Side-chain choices for a minibinder against CKR_0778

The target is the MPN domain of the UPF0758 protein CKR_0778 from Clostridium kluyveri. Its site is a mostly helical surface mixing hydrophobic and charged side chains.

Target sequence: RICSPQDAAVLVMEEMRGMKQEHLKVILLNTKNMVIGIKNVFIGTLNSSIVHPREIFFYAIKKNSASIILCHNHPSGDPSPSNEDVNVTFRLKKCGELLGIQLVDHLIIGNGIFISLKEKGIL

Starting binder, 75 residues: SPDELKEELLDDVMSRALSGEGYDDPEEERETLMMFRRYLKRFLRKNPGITKRLRRKTEKYIRKLKKRIEELEAQ

In silico complex, binder last:
């Protein structure tokens, strides 16, 4: 059950903090904020021309998700958001509005630290 | 316009959903398409202030989804 950004970060931190490339994962949630799936969606430099909402939301619909959380890592260990991180987040937020599957947060995973875009007021 | 991004996203998502690909069997396809149709109908109900272009495009996809669902039920 996900009640805070920290709860979501705990699920992915140990795996993602050590990754040598950027990975984007989506955490799928039901109406009670229980995790019903975690999918590695993309490997490589994150940008809006490569991250495809159609694949993320196709999977989310198939799993009957109520909401999603995005997680991606910065191999540098610095979780500070880039412009592309924000652009990808905005596009996925808008697709979620269209489909009624809320993008609850986007976590950027560094080396044992993370930033929640929701807590930063970006999302 | 503010709705142009949603038009683009709608086309993108629907091309994937209506491709016939990524489904294990026809029943999974039918159930998934029924969920897409339900979600798009909800979008229209909750967003009366969208542009006529976005509304008409969404309505078109709702009809395409219904047609495909009926084809799957007829099997």

Binder helix 1 lies against target P53, R54, E55, F58 and the helix running through F90 and L98. Binder helix 2 meets the target around I61, K62 and L99. All structures and outcomes here are computed, and none has been confirmed by experiment. Every edit is made in the binder and compared with the running best, initially the starting design.

1. L9->I alters a helix 1 leucine resting on target P53, K94 and C95. Predicted verdict: neutral, so it is not kept. Isoleucine trades target P53 for L98, and binder K6 and E8 lose their salt bridges. Similar hydrophobic bulk probably serves about equally well.

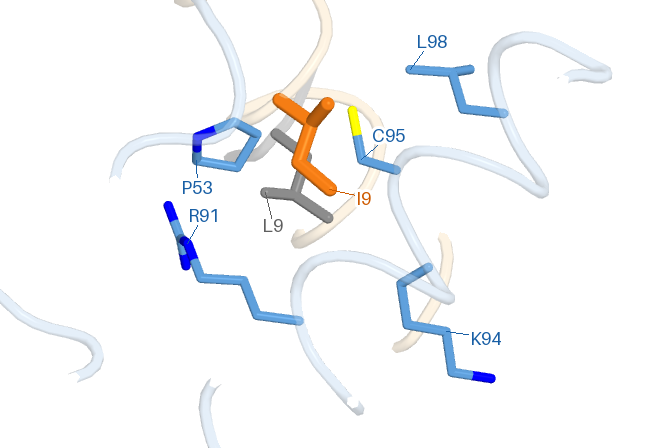
L9->I near target P53, K94, C95 and L98, with the old side chain gray, the new one orange and target residues blue. Each close-up shows one of several predicted models, with close polar atoms joined by dashes; some don't hold up in repeat predictions, and the text doesn't count them.

2. R16->P replaces a helix 1 arginine that lies against target R54, E55 and F58 and forms a salt bridge with E55. Predicted binding worsens, and arginine stays. Proline touches only target R54, and binder D12 switches its salt bridge from target R54 to R91. Lacking a backbone NH, proline may distort the helix.

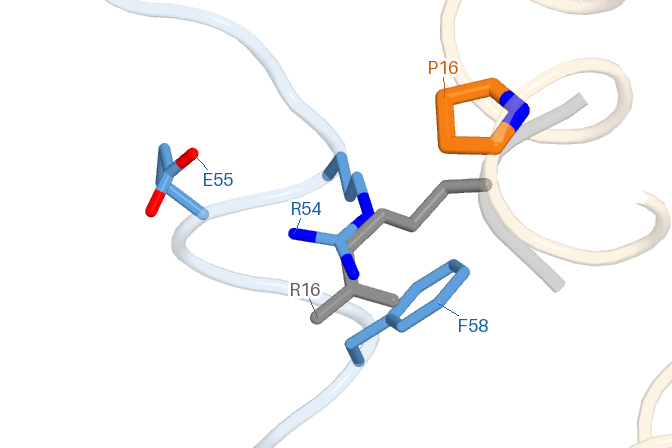
R16->P beside target R54, E55 and F58.

3. R16->F puts an aromatic ring where arginine meets target R54, E55 and F58. The variant is predicted to bind about as well as the running best and is not kept. Phenylalanine still covers target R54 and F58, suggesting that the E55 salt bridge is dispensable.

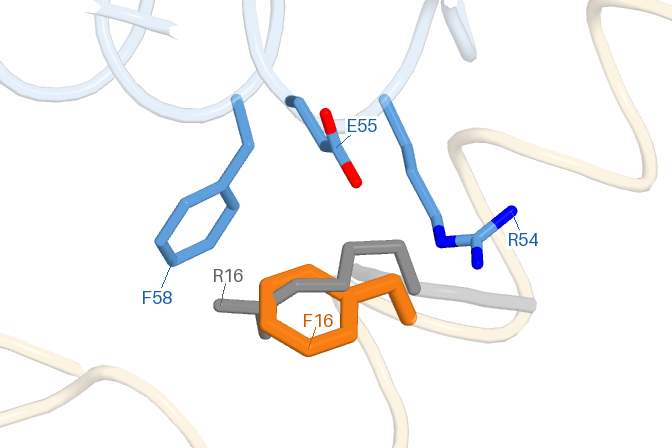
R16->F beside target R54, E55 and F58.

4. E28->K reverses the charge of a helix 2 glutamate paired with target K62. Computed verdict: neutral, so glutamate stays. Lysine makes no lasting target contact. The salt bridge apparently matters little when another long, charged side chain fills the position.

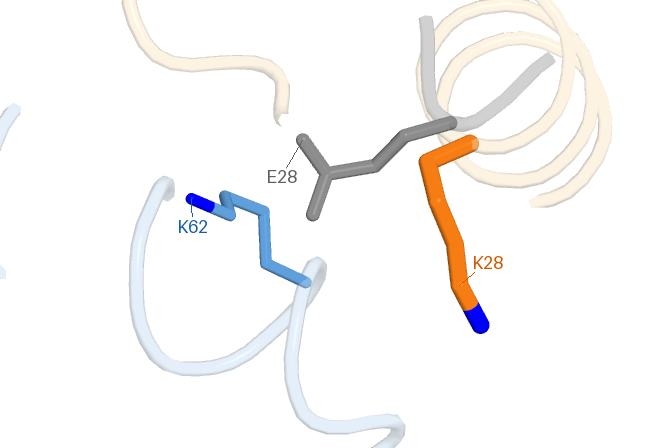
E28->K near target K62.

5. L5->V shortens a helix 1 leucine that touches target F90 and K94. Predicted binding holds steady, and leucine stays. Valine only grazes target K94, and binder K6 and E8 lose their salt bridges. New packing of binder V13 on target L99 and binder E28 on target K62 may compensate.

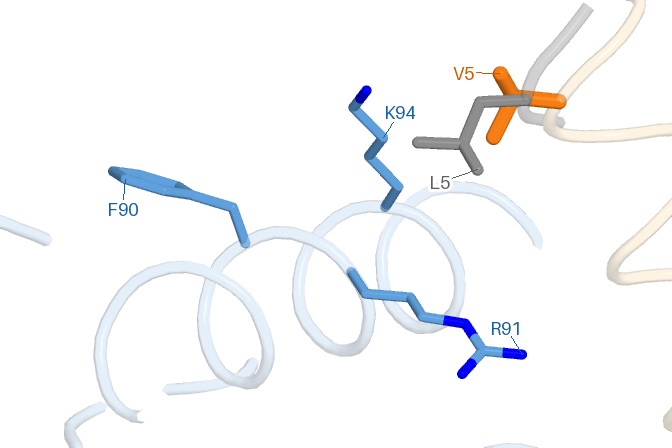
L5->V beside target F90, R91 and K94.

6. T32->W enlarges a helix 2 threonine that just brushes target I61 and K62. The variant is predicted to bind worse than the running best and is dropped. Tryptophan presses on target F58 and K62, while binder G22 loses its backbone hydrogen bond to K62. The ring may crowd the binder's loop.

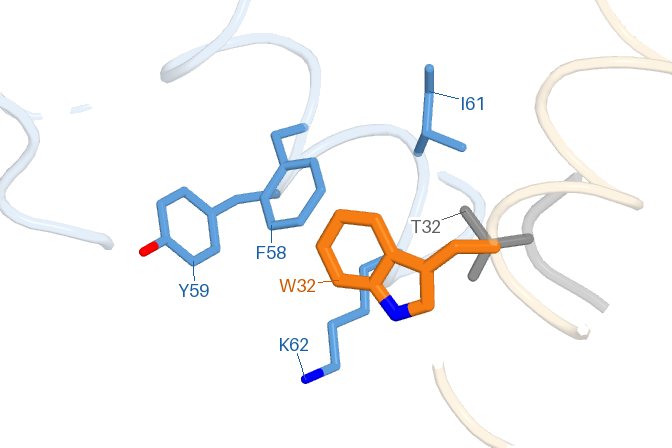
T32->W among target F58, Y59, I61 and K62.

7. R16->Q swaps the arginine lying along target R54, E55 and F58 for an uncharged amide. Predicted verdict: neutral, so arginine stays. Glutamine keeps target R54 and F58, and binder V13 gains contact with target P53 and L99. As with phenylalanine, a side chain that suits the helix and covers this patch seems sufficient.

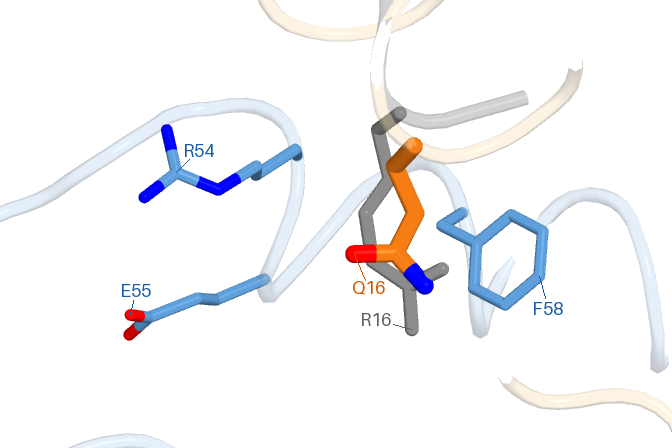
R16->Q beside target R54, E55 and F58.

8. R16->W sets a double ring where arginine touches target R54, E55 and F58. Computed binding worsens, and the edit is dropped. Tryptophan meets only target R54. It may be too broad to settle against target F58 as phenylalanine does.

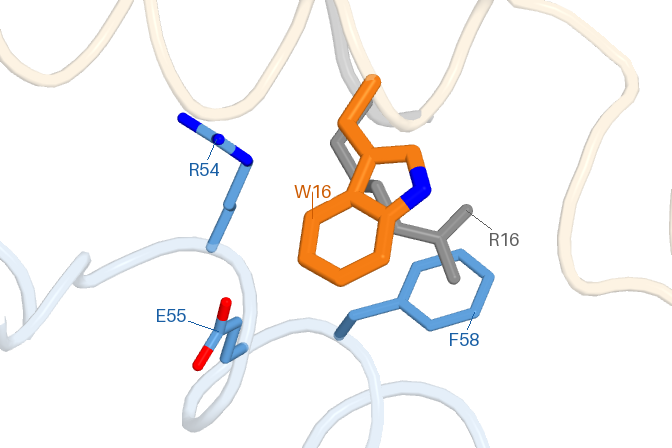
R16->W beside target R54, E55 and F58.

9. G22->W replaces the loop glycine whose backbone hydrogen-bonds to target K62. The variant is modelled as a worse binder than the running best, so glycine stays. Tryptophan reaches target F58, but the hydrogen bond disappears, as do the salt bridges of binder K6 and E8. The loop may need glycine's conformational freedom to present its backbone.

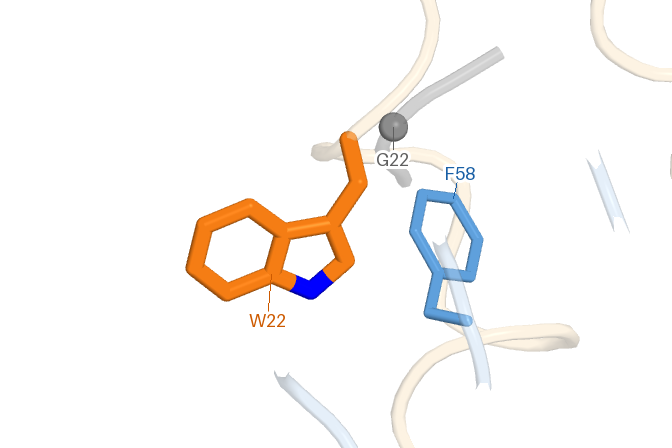
G22->W beside target F58.

10. R16->I exchanges the arginine spanning target R54, E55 and F58 for a beta-branched hydrophobic residue. Predicted verdict: a loss, so arginine stays. Isoleucine touches target R54 and F58, just as phenylalanine and glutamine do, so the contacts do not explain the difference. Branching next to the backbone may fit poorly here.

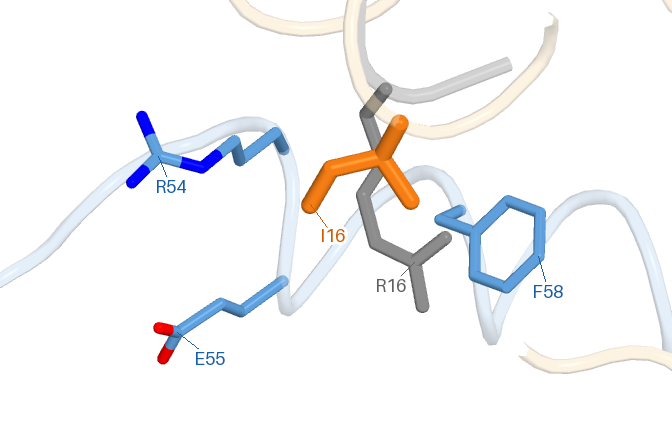
R16->I beside target R54, E55 and F58.

11. E28->Y substitutes tyrosine for the glutamate bridged to target K62. Predicted binding worsens, and glutamate stays. The ring rests on target K62 without a charge pair. Since lysine gives up the same bridge at no apparent cost, the likelier trouble is a bulky, largely nonpolar group at this position.

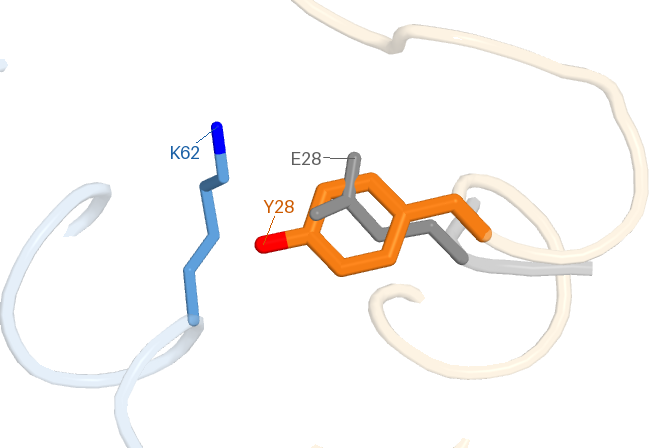
E28->Y near target K62.

12. D12->N neutralizes a helix 1 aspartate that lies against target R54, pairs with its charge and hydrogen-bonds to its backbone. The variant is expected to bind about as well as the running best and is not kept. Asparagine stays against target R54 but loses both polar interactions. They may do little more than repay the cost of removing water from aspartate.

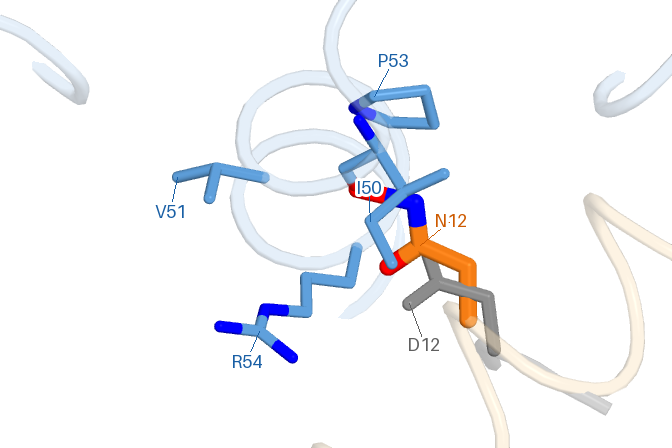
D12->N beside target I50, V51, P53 and R54.

13. E28->L places an aliphatic side chain where glutamate pairs with target K62. Predicted verdict: a large loss, and the edit is dropped. The variant cannot be placed reliably on the target, so there are no new contacts to interpret. Taken with lysine and tyrosine, the result suggests that this position prefers a hydrophilic residue.

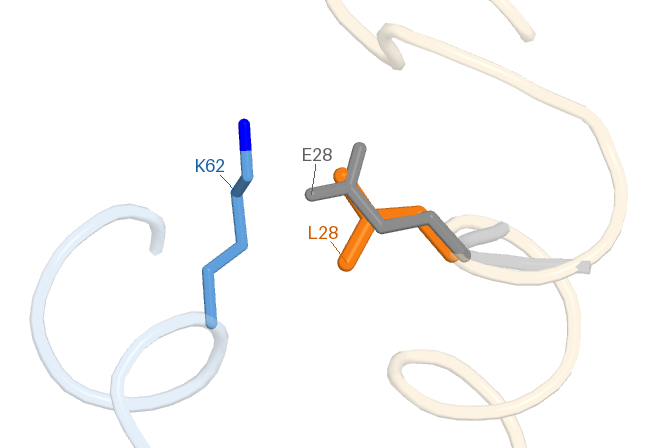
E28->L near target K62, with the variant laid onto the earlier design's pose.

14. R16->D introduces a short acid where arginine contacts target R54, E55 and F58. Predicted binding worsens sharply, and arginine stays. Aspartate pairs with target R54 and no longer reaches F58, while binder D12 leaves target R54 for R91. Lost coverage of target F58, competition for R54 and a negative charge near E55 may all contribute.

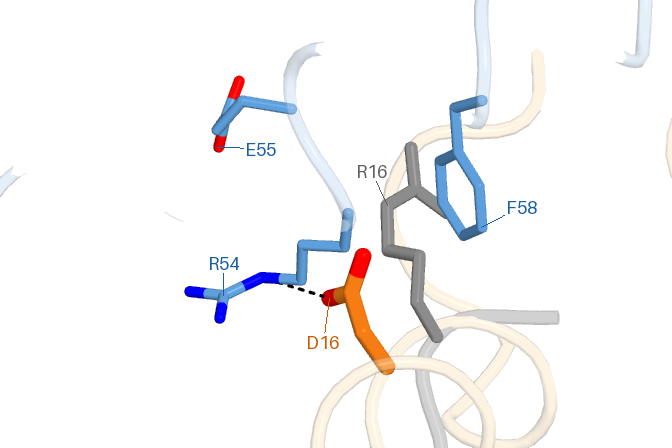
R16->D beside target R54, E55 and F58.

15. P2->E changes a proline at the start of helix 1 that has no consistent target contact. The variant is predicted to bind better than the running best and takes its place. Glutamate lies against target K94 and forms a salt bridge with it. This added contact apparently outweighs any repulsion from nearby target E97.

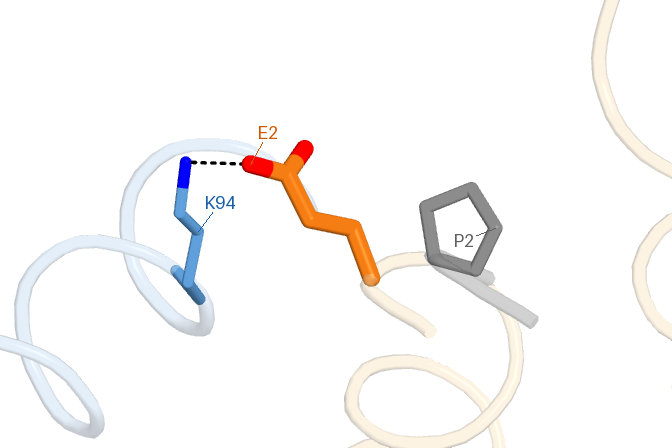
P2->E beside target K94.

16. E28->Y, now in the binder carrying E2, again replaces the glutamate paired with target K62. Computed verdict: a loss, so glutamate stays. Tyrosine leans on target K62, and binder V13 loses contact with target R54. The repeated result supports a preference for a flexible, charged residue here.

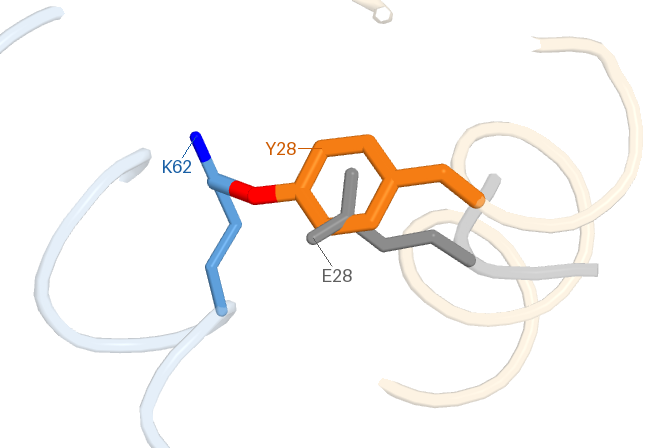
E28->Y near target K62.

17. L9->Y enlarges the leucine seated on target P53, K94 and C95. Predicted binding holds steady, and leucine stays. Tyrosine keeps those partners and adds target R91, but binder L5 loses its packing and binder K6 its salt bridge. Gains and losses may cancel, and the position seems to accept several hydrophobic shapes.

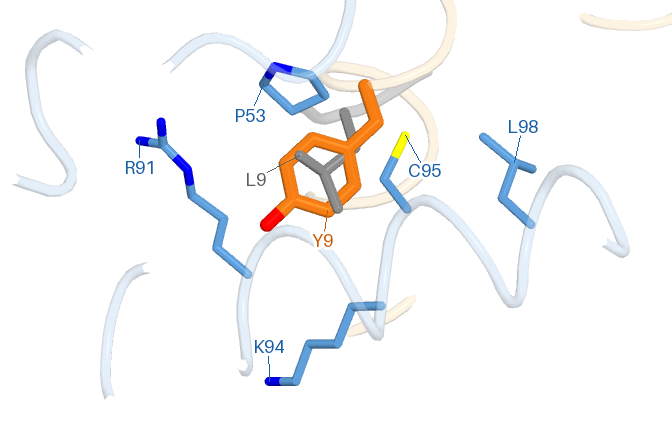
L9->Y among target P53, R91, K94, C95 and L98.

18. F36->Y adds a hydroxyl to a helix 2 phenylalanine that touches target F58, I61 and L99. The variant is predicted to bind better than the running best and is carried forward. Tyrosine retains only target I61, so the contacts do not account for the gain. One possibility is that the hydroxyl suits a partly exposed position.

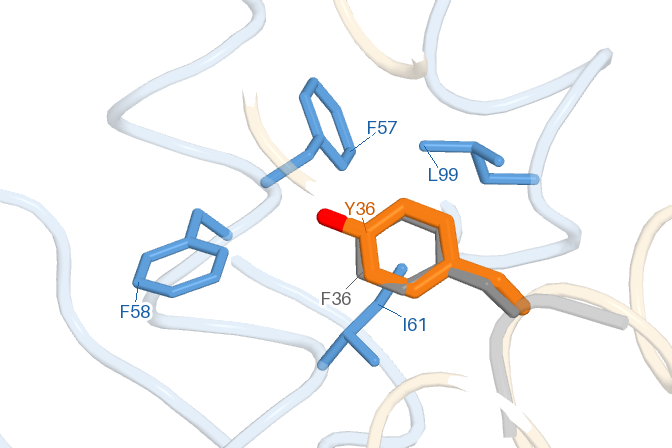
F36->Y among target F57, F58, I61 and L99.

The overall best design is P2->E/F36->Y. It is predicted to bind far better than the start, and its interface is modelled with confidence.

Final sequence: SEDELKEELLDDVMSRALSGEGYDDPEEERETLMMYRRYLKRFLRKNPGITKRLRRKTEKYIRKLKKRIEELEAQ

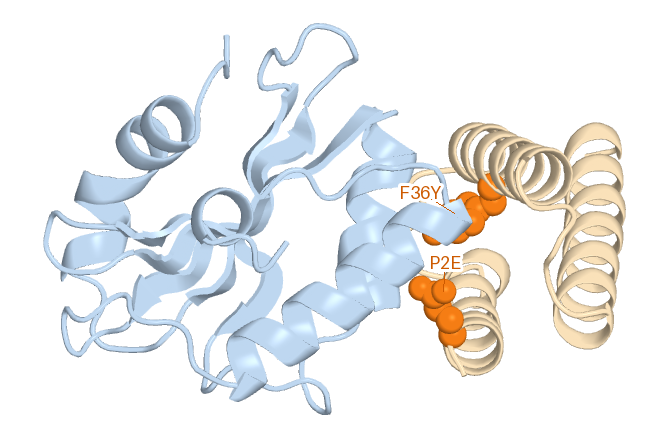
The whole final complex, with the target pale blue, the binder pale orange and the P2->E/F36->Y side chains as orange spheres.

The predictions favor a binder that covers the target's hydrophobic patches and surrounds them with polar side chains. On helix 1, binder L5, L9 and V13 cover target F90, K94, P53, C95, R54 and L99. On helix 2, binder M35, Y36, Y39 and F43 cover target I61, L98 and L99, while binder Y23 in the loop meets target F58. Of these binder positions, only 5, 9 and 36 are varied: 5 accepts valine, 9 accepts isoleucine or tyrosine, and 36 favors tyrosine over phenylalanine.

Around that core, the predictions favor glutamate at binder position 2, facing target K94, and a long side chain of either charge at 28. Binder position 16 does best with arginine, glutamine or phenylalanine lying across target R54 and F58. The salt bridges at binder 12, 16 and 28 each appear dispensable. The choices predicted to weaken binding are tryptophan at 22 or 32, proline, isoleucine, tryptophan and especially aspartate at 16, and tyrosine and especially leucine at 28.